# Fitting a nanobody to a carboxylesterase surface

How does a binder grip a surface where greasy side chains lie among charges, beside a strand whose backbone offers hydrogen bonds? Covering the grease is favorable, but a polar group that loses its water needs a new partner. This is our problem on pimeloyl-ACP methyl ester carboxylesterase from Actinomycetota.

Here is the target: MSTFLLLHGGGGVQTMSGFGDLLAERTQSRVMLPTHPGFGGTPRSAGVTTVADLAASYVEMLDELDLTDVTVIGNSFGGWLAAEIALRKSPRVTGVAIVDGIGIEVDGHPLTDVSGLSPAELRTYSFHDPAKLPVPPSAGGPSPDVQALLAYTGPTMSDPTLLERLGDIDVPVHVVWGESDRIADPEYGKAYAAAIPRSTYTLLPATGHLPQLETPELLLAAVLS

And here is the starting nanobody: QVQLVESGGGLVQAGDSLRLACAASGIRLRYLDMGWFRQAPGKEREYIARISTVGSSTYYADSVKGRYTISRDNAKNTAYLQMNSLKPEDTANYYCAAAISFTLVKWEKGFDYWGQGTQVTVSS

Predicted starting complex, target first:
Amino acid sequence: MSTFLLLHGGGGVQTMSGFGDLLAERTQSRVMLPTHPGFGGTPRSAGVTTVADLAASYVEMLDELDLTDVTVIGNSFGGWLAAEIALRKSPRVTGVAIVDGIGIEVDGHPLTDVSGLSPAELRTYSFHDPAKLPVPPSAGGPSPDVQALLAYTGPTMSDPTLLERLGDIDVPVHVVWGESDRIADPEYGKAYAAAIPRSTYTLLPATGHLPQLETPELLLAAVLS
Amino acid sequence: QVQLVESGGGLVQAGDSLRLACAASGIRLRYLDMGWFRQAPGKEREYIARISTVGSSTYYADSVKGRYTISRDNAKNTAYLQMNSLKPEDTANYYCAAAISFTLVKWEKGFDYWGQGTQVTVSS
């Protein structure tokens, strides 16, 4: 039985639950959507402090659950996490989708600093059509989820070694990007894809940083292609 | 080999409380959502409660909300159902179940592991 592991970004597990339902219905596959420790008011796990530590903990989870034929789909922070999982070379992971991911450093295409944005600003940076979507998680002040995110990623939300290390990924990777993403722009996404030997790059029209919320059918088509 | 074993069932009077336990072996519960179901004779199985892997989210059916409390102790690899203010209509075989890390909503589907059940009988 194939398994999808969905990895949420800074907006929390609820930002992917609808897509998880859609994916399960359309594929008849097992869909997992864990809450990252520290998000949603949950405690951090002892000894799990970095993105690499969290990636290792998810590989351990796959081992304990004896899962095979796993496709990892990550959005934003979850996209970085998906890349780090792929770099660990678990034989259980057979494919990856990086959806508007972060974690790399691309000259001339910096990530937008979300910690300083008001909720209204975050909506305009995150969505192609923010009027049609629920208010994104709060920003512009300390929130538990933003603090949890930054504790994993550090203040730059990147690892300067990641872009080069992506060349070591040896599974198929879909790199999927919203054309209106103003958090990590499409050129940032192209750099992600260019660094991965067995990748495709799909640009989603009328879509921002959260395709699973804004254009879930387009994301589904891209991930299953 | 994964096993879930319920305990704590029995015969009680209306208004009493009872605590069910679900002990797991062969897997660490911290990776799993835990749920409770019940089935009265001749009726369909009813999904009554769920708790997320880390205990941050819970669900309760309207029939038990306010009277039942699901909890978990991941260090003891055990989940619990505290049942208060019991009624004769709560008489059923109670099953614990585990889902591989689904936080997906209200779905009563997708539970991968099931206990054998423990009987709760509430006399009027």
């Amino acid at each position: 039985m194939s398994t999808f592991l969905l990895l949420h970004g800074g907006g929390g597990v609820q930002t992917m639950s609808g897509f998880g339902d859609l994916l399960a219905e359309r594929t008849q596959s097992r869909v997992m959507l864990p809450t990252h420790p520290g998000f949603g008011g949950t405690p951090r796990s002892a000894g799990v402090t970095t993105v690499a530590d969290l990636a290792a903990s998810y590989v351990e989870m796959l081992d304990e659950l004896d899962l095979t034929d796993v496709t990892v789909i990550g959005n934003s922070f979850g996209g970085w996490l998906a890349a780090e999982i792929a770099l660990r070379k678990s034989p259980r992971v057979t494919g990856v989708a990086i959806v508007d991911g972060i974690g790399i450093e691309v000259d001339g295409h910096p990530l937008t600093d979300v910690s300083g944005l008001s909720p209204a600003e975050l909506r305009t940076y995150s969505f192609h059509d923010p009027a049609k979507l629920p208010v994104p998680p709060s920003a512009g002040g300390p929130s538990p989820d933003v603090q949890a995110l930054l504790a994993y990623t550090g203040p730059t939300m990147s690892d300067p070694t990641l872009l080069e290390r992506l060349g070591d990924i040896d599974v198929p990777v879909h790199v999927v990007w919203g054309e209106s993403d103003r958090i990590a722009d499409p050129e940032y996404g192209k750099a992600y894809a260019a660094a991965i030997p067995r990748s495709t790059y799909t640009l989603l029209p009328a879509t921002g940083h959260l395709p699973q919320l804004e254009t879930p059918e387009l994301l589904l088509a891209a991930v299953l292609s | 080999q994964v096993q879930l074993v319920e305990s704590g069932g029995g015969l009680v009077q209306a208004g009493d409380s009872l605590r069910l336990a679900c002990a797991a072996s062969g897997i660490r519960l911290r990776y799993l959502d835990m749920g409770w179901f019940r089935q009265a004779p001749g009726k369909e199985r009813e999904y009554i409660a769920r708790i997320s892997t880390v205990g941050s989210s819970t669900y309760y059916a309207d029939s038990v909300k306010g009277r039942y409390t699901i909890s978990r102790d991941n260090a003891k690899n055990t989940a619990y159902l505290q049942m208060n203010s019991l009624k004769p209509e709560d008489t059923a075989n109670y099953y614990c179940a585990a889902a591989i890390s689904f936080t997906l909503v209200k779905w009563e589907k997708g539970f991968d592991y099931w206990g054998q059940g423990t009987q709760v009988t509430v006399s009027s």

All structures and binding effects here come from computation, not measurement. Numbering is sequential along each chain, with no antibody scheme.

At the start, the binder's CDR1 loop lies against a target helix, with binder R28 pairing with target E60 and E64. In CDR3, binder I100 and F102 touch target M32, and binder D112 pairs with target R30. Each design is made from the best so far, which we call the parent.

## 1. L104F, V105G, W107G

This CDR3 variant is predicted to bind more tightly than the starting design, and it becomes the parent. The mutated residues explain little: binder F104 only grazes target S17 and D21, and neither glycine makes a lasting contact. The pose shifts, however. Binder F102 gains target S17 and G20, while binder Y31 loses target L65, so the benefit may be indirect.

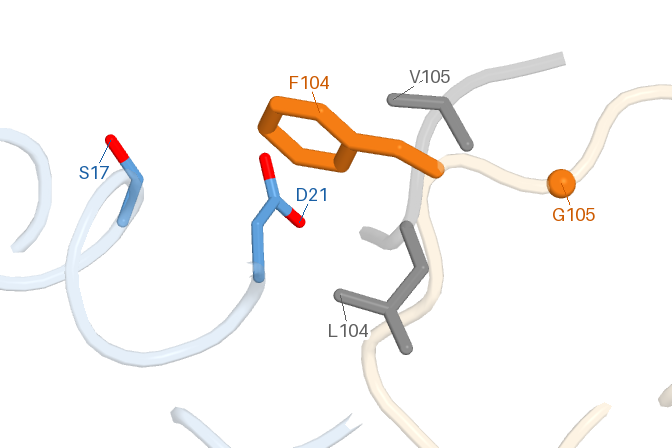
L104F and V105G near target S17 and D21, with the old binder laid onto the new pose, old side chains gray, new ones orange and target residues blue. Dashes in these pictures mark polar contacts in a single prediction; the text counts only contacts that most of the models share.

## 2. R30I, I100A

For binding, this pair is predicted to be highly detrimental. Binder I100 lies against target R30, M32 and L65, whereas alanine reaches only L65. Binder R30 has just a faint touch to lose, so lost packing at 100 is the likelier cause, though the mutations are not separated.

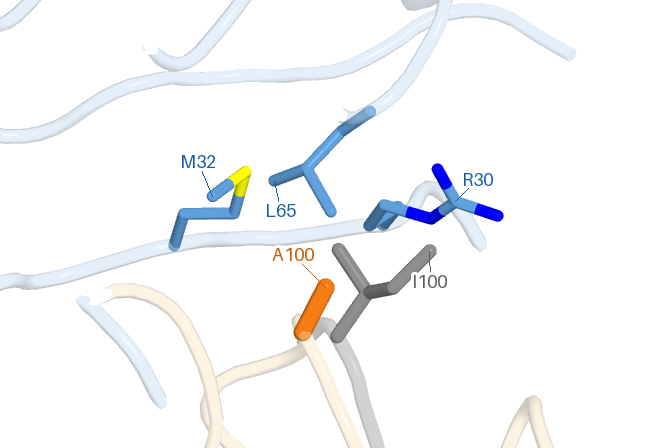
I100A beside target R30, M32 and L65.

## 3. Y31K, F102D, D112Q

These mutations severely compromise predicted affinity, and no reliable pose emerges. In the parent, binder Y31 rests on target M61 and E64, binder F102 covers the target strand at V31 to L33, and binder D112 pairs with target R30. Trading both rings for charges while removing that salt bridge plausibly costs too much.

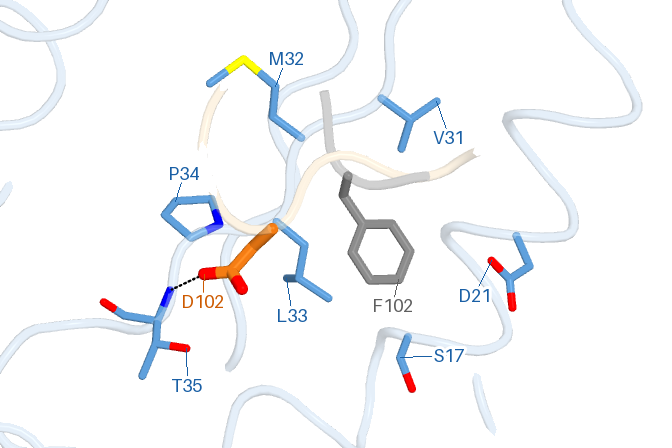
F102D near target S17, V31, M32 and L33.

## 4. I100D, S101Q

Relative to the parent, modelled affinity falls steeply. We have no trustworthy pose to inspect, but aspartate would put a charge where binder I100 meets the hydrophobic target residues M32 and L65. Binder S101 only brushes the target strand, and glutamine's share of the loss is unknown.

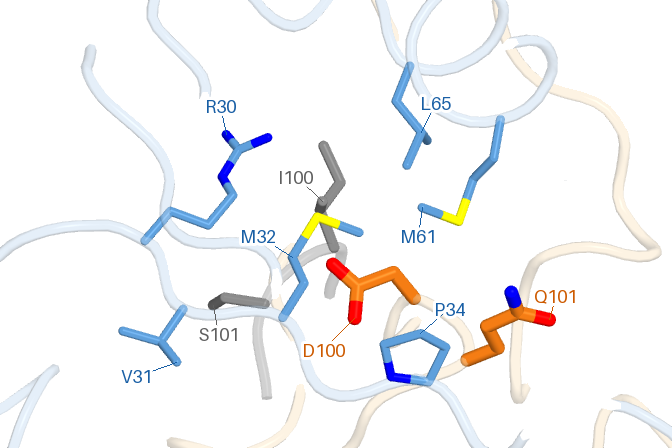
I100D and S101Q with target R30, V31, M32 and L65.

## 5. V54S, I100Y, F104W

Computed against the parent, the outcome is strongly negative for binding, and the binder's placement is uncertain. Serine would offer less nonpolar surface where binder V54, in CDR2, meets target T35 and T42. Tyrosine may be too bulky for the space binder I100 occupies, and tryptophan enlarges a residue that hardly reaches the target.

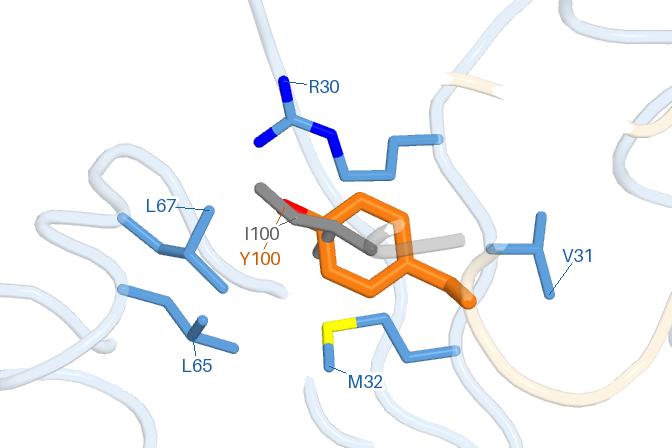
I100Y among target R30, M32, L65 and L67.

## 6. F102N, T103F

The predicted consequence is greatly strengthened binding, and we carry both mutations forward. Follow the aromatic ring. Binder T103 has no lasting contact, but F103 settles against target S17, G20, D21, V31 and L33, much of the surface F102 covers in the parent. Target G20, having no side chain, presumably lets a ring come close.

Meanwhile, binder N102 keeps the backbone-to-backbone hydrogen bond with target V31 and adds a bond to the backbone of target L33. Binder L32 also gains target L65. The two mutations appear to divide the work of packing and hydrogen bonding, so we credit them together.

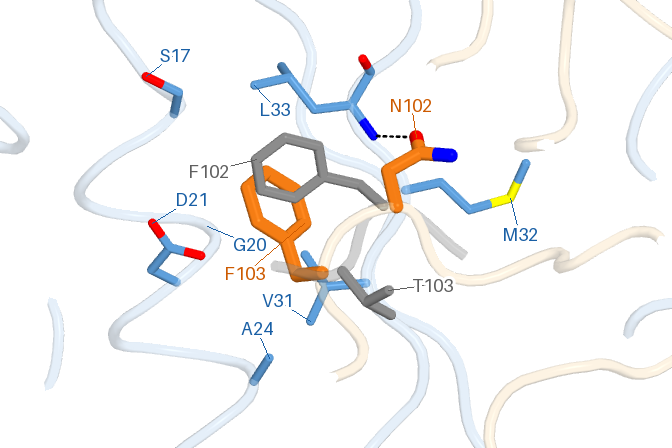
F102N and T103F with target S17, G20, D21, V31 and L33.

## 7. L32K, S101N, F103Y

This variant is expected to bind far less tightly than its new parent, and it has no dependable pose. Lysine would bring a charge to target L65. Asparagine could disturb the bond from binder S101 to the backbone of target V31, and tyrosine adds a hydroxyl that may find no room or partner.

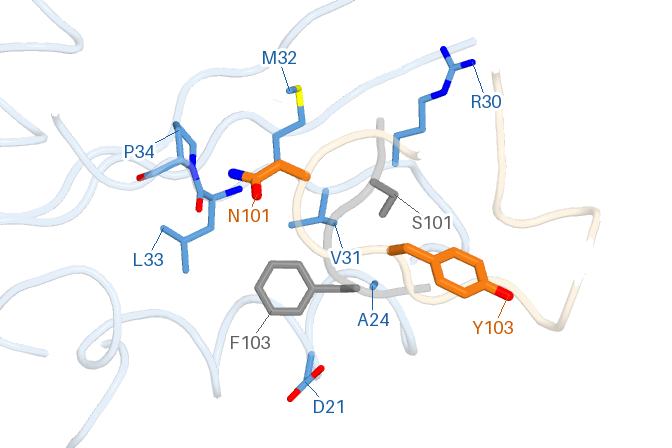
F103Y and S101N, laid onto the parent's pose, near target D21, A24, R30 and V31.

## 8. R28H, F103D

For binding, these changes are expected to be detrimental. Binder H28 still hydrogen bonds to target E64, but arginine's salt bridges to target E60 and E64 are gone. Binder D103 gives up the ring's packing and merely skims target D21, a like charge. Contacts also rearrange elsewhere, with binder L32 and Y113 both leaving target L65.

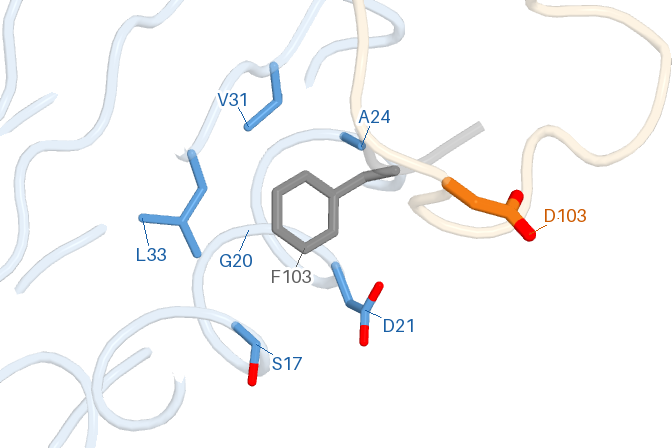
F103D near target G20, D21 and V31.

## 9. L32F, F103L, Y113V

These mutations sharply reduce computed affinity and leave the pose unresolved. All the replacements are hydrophobic, so shape may matter as much as greasiness. Binder L32 and Y113 both touch target L65 in the parent; one grows and the other shrinks, while position 103 loses its flat ring.

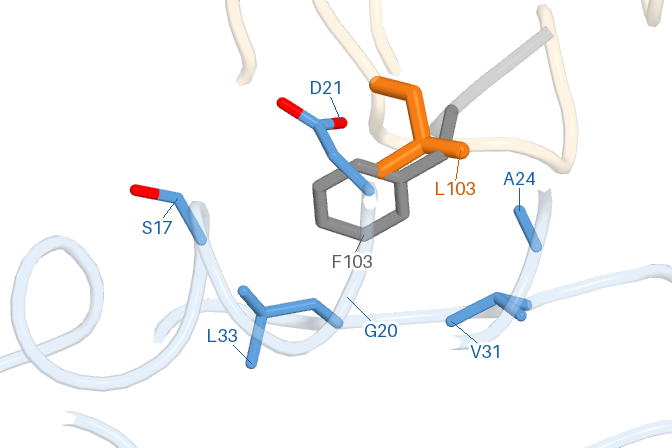
F103L with target S17, G20, V31 and L33.

## 10. L32V, F103T, K106F

With the parent as reference, predicted affinity decreases. Binder T103 touches target G20, A24 and V31 but misses S17, D21 and L33, which the ring reaches. The shorter binder V32 loses target L65, as does binder Y113. Position 106 makes no persistent contact before or after, so its new ring offers no visible compensation.

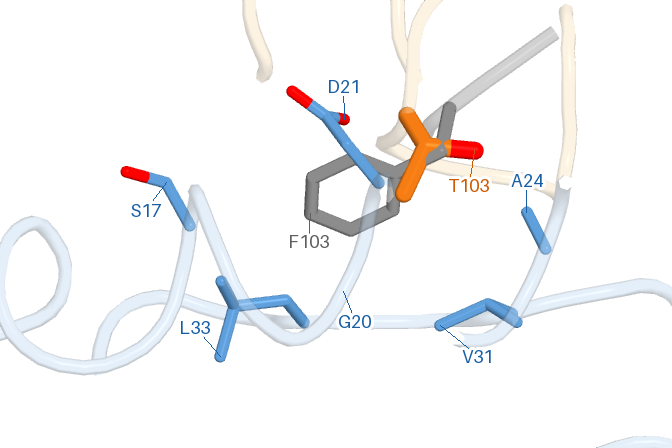
F103T beside target G20, A24 and V31.

## 11. R30I, S101W, N102Y

The computed outcome against the parent is heavily negative, with no credible pose. In the parent, binder R30, S101 and N102 hydrogen bond to the target backbone at T35, V31 and L33, respectively. Isoleucine's side chain cannot make such a bond, and two large rings may crowd the target strand.

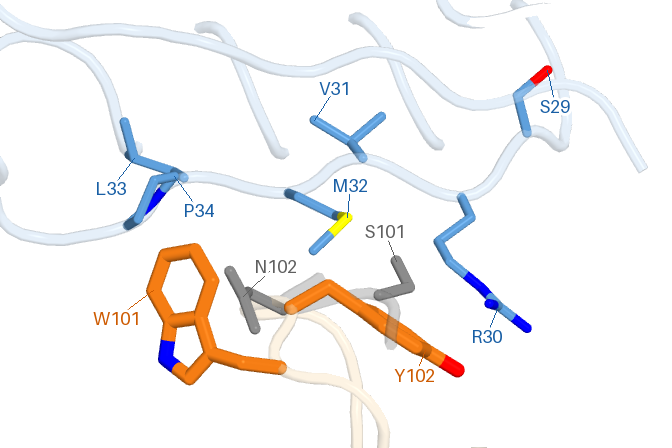
N102Y and S101W along target S29 to P34.

## 12. F104L, G105V, G110D

The expected consequence is stronger binding, and this design becomes the parent. Notice that positions 104 and 105 return to their starting residues. Binder F104 only grazes target S29, whereas L104 now lies against target A24 and E25, contacts it lacks in the starting design. A residue's value may therefore depend on the loop around it. Binder V105 and D110 make no stable contact, but we cannot exclude an effect on loop shape.

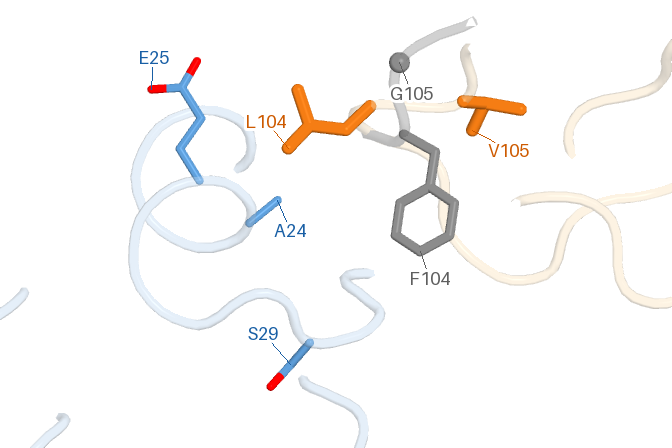
F104L and G105V near target A24, E25 and S29.

## 13. N102T, F103T, K109E

This variant is predicted to bind much less tightly than the parent. Binder T102 preserves the hydrogen bonds to target V31 and L33, though it loses packing against target M32. Binder T103 keeps only target G20, and position 109 remains out of contact. The hydrogen bonds seem insufficient without the packing around them.

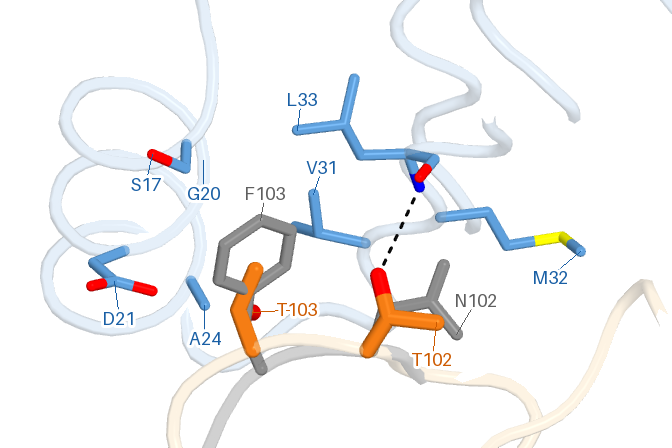
F103T and N102T with target G20, V31, M32 and L33.

## 14. R30M, N102W

For binding, this pair is modelled as very harmful. Binder W102 keeps the backbone pairing with target V31 and lies against target M32 and L33, but the hydrogen bond to L33 disappears. Binder M30 loses arginine's bond to the backbone of target T35 and its contact with target P37. Added bulk apparently cannot replace these polar links, although packing is lost elsewhere too.

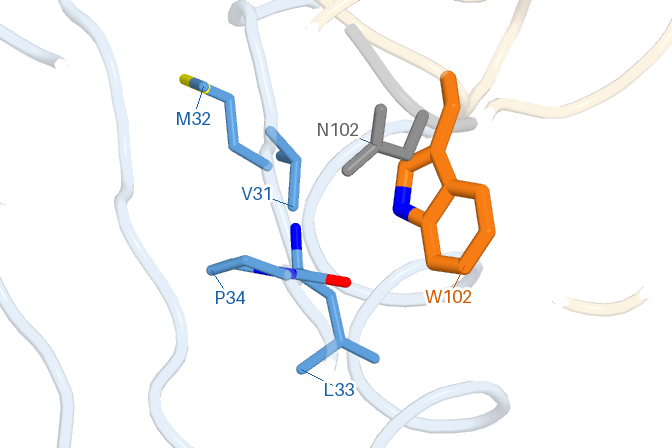
N102W beside target V31, M32, L33 and P34.

## 15. V54N, I100F, N102I

These mutations badly compromise expected affinity, and no convincing pose is found. Phenylalanine may fit poorly where binder I100 meets target R30, M32, L65 and L67. Isoleucine at 102 has no side-chain group to bond with the target backbone, and V54N changes the residue resting on target T42.

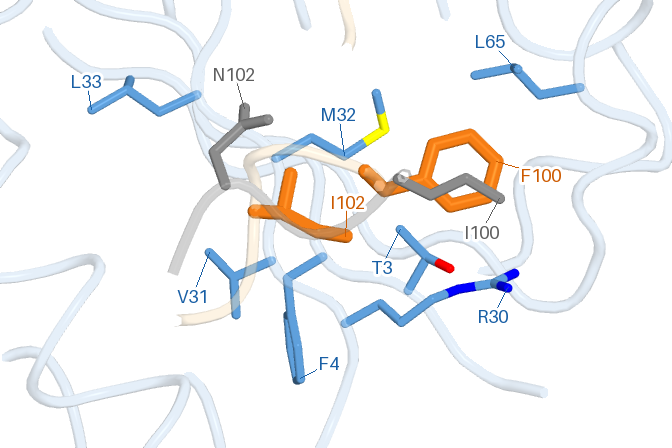
N102I and I100F, laid onto the parent's pose, near target R30, M32, L33 and L65.

## 16. R30F, F103I, Y113V

Compared with the parent, predicted affinity drops greatly. Lacking a reliable pose, we reason from the parent's contacts. Binder position 30 loses the side chain that bonds to target T35, position 103 swaps its ring for a branched chain, and valine at 113 may fall short of target L65.

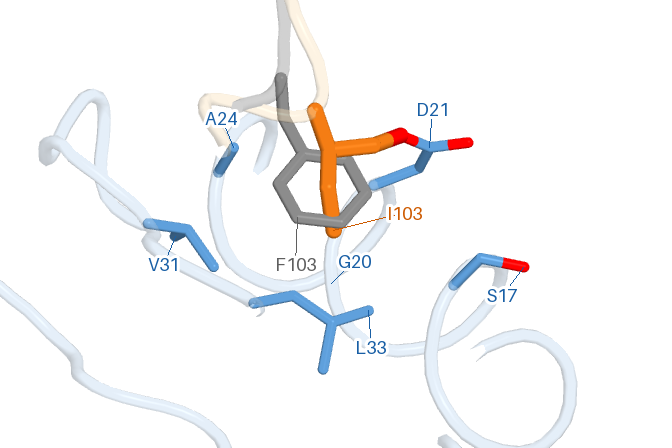
F103I among target S17, G20, D21, V31 and L33.

## What this target wants

The best design overall is design 12, predicted to bind far better than the start. Its net mutations are F102N, T103F, W107G and G110D.

Here is its sequence: QVQLVESGGGLVQAGDSLRLACAASGIRLRYLDMGWFRQAPGKEREYIARISTVGSSTYYADSVKGRYTISRDNAKNTAYLQMNSLKPEDTANYYCAAAISNFLVKGEKDFDYWGQGTQVTVSS

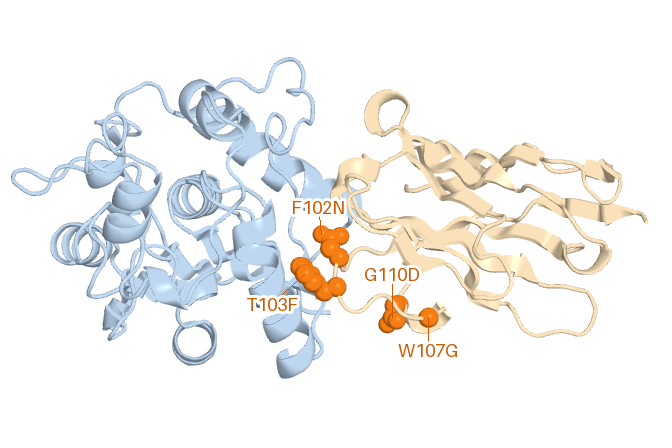
The final complex, with the target pale blue, the binder pale orange and side chains that differ from the start as orange spheres.

The predictions favor a CDR3 that combines packing with hydrogen bonds to the target strand. Binder I100 supplies a branched hydrophobic chain against target M32, L65 and L67. Compact, polar S101 and N102 bond to the target backbone at V31 and L33. Binder F103 lays a plain aromatic ring between that strand and the helix bearing target G20, and binder L104 extends the contact to target A24 and E25.

Around this core, they favor keeping binder R28 opposite target E60 and E64, binder D112 opposite target R30, and the binder's own R30 at the backbone of target T35. Binder I27, L32 and Y113 cover target L65, with binder Y31 on target M61 and binder V54 on target T42.

The predictions disfavor designs that put charge on the hydrophobic patches, resize I100, place bulky residues at 101 or 102 beside F103, or replace that ring. Because the mutations come in groups, each warning is an inference. Together they suggest offering this target polar partners along its backbone and closely fitted hydrophobic side chains on either side.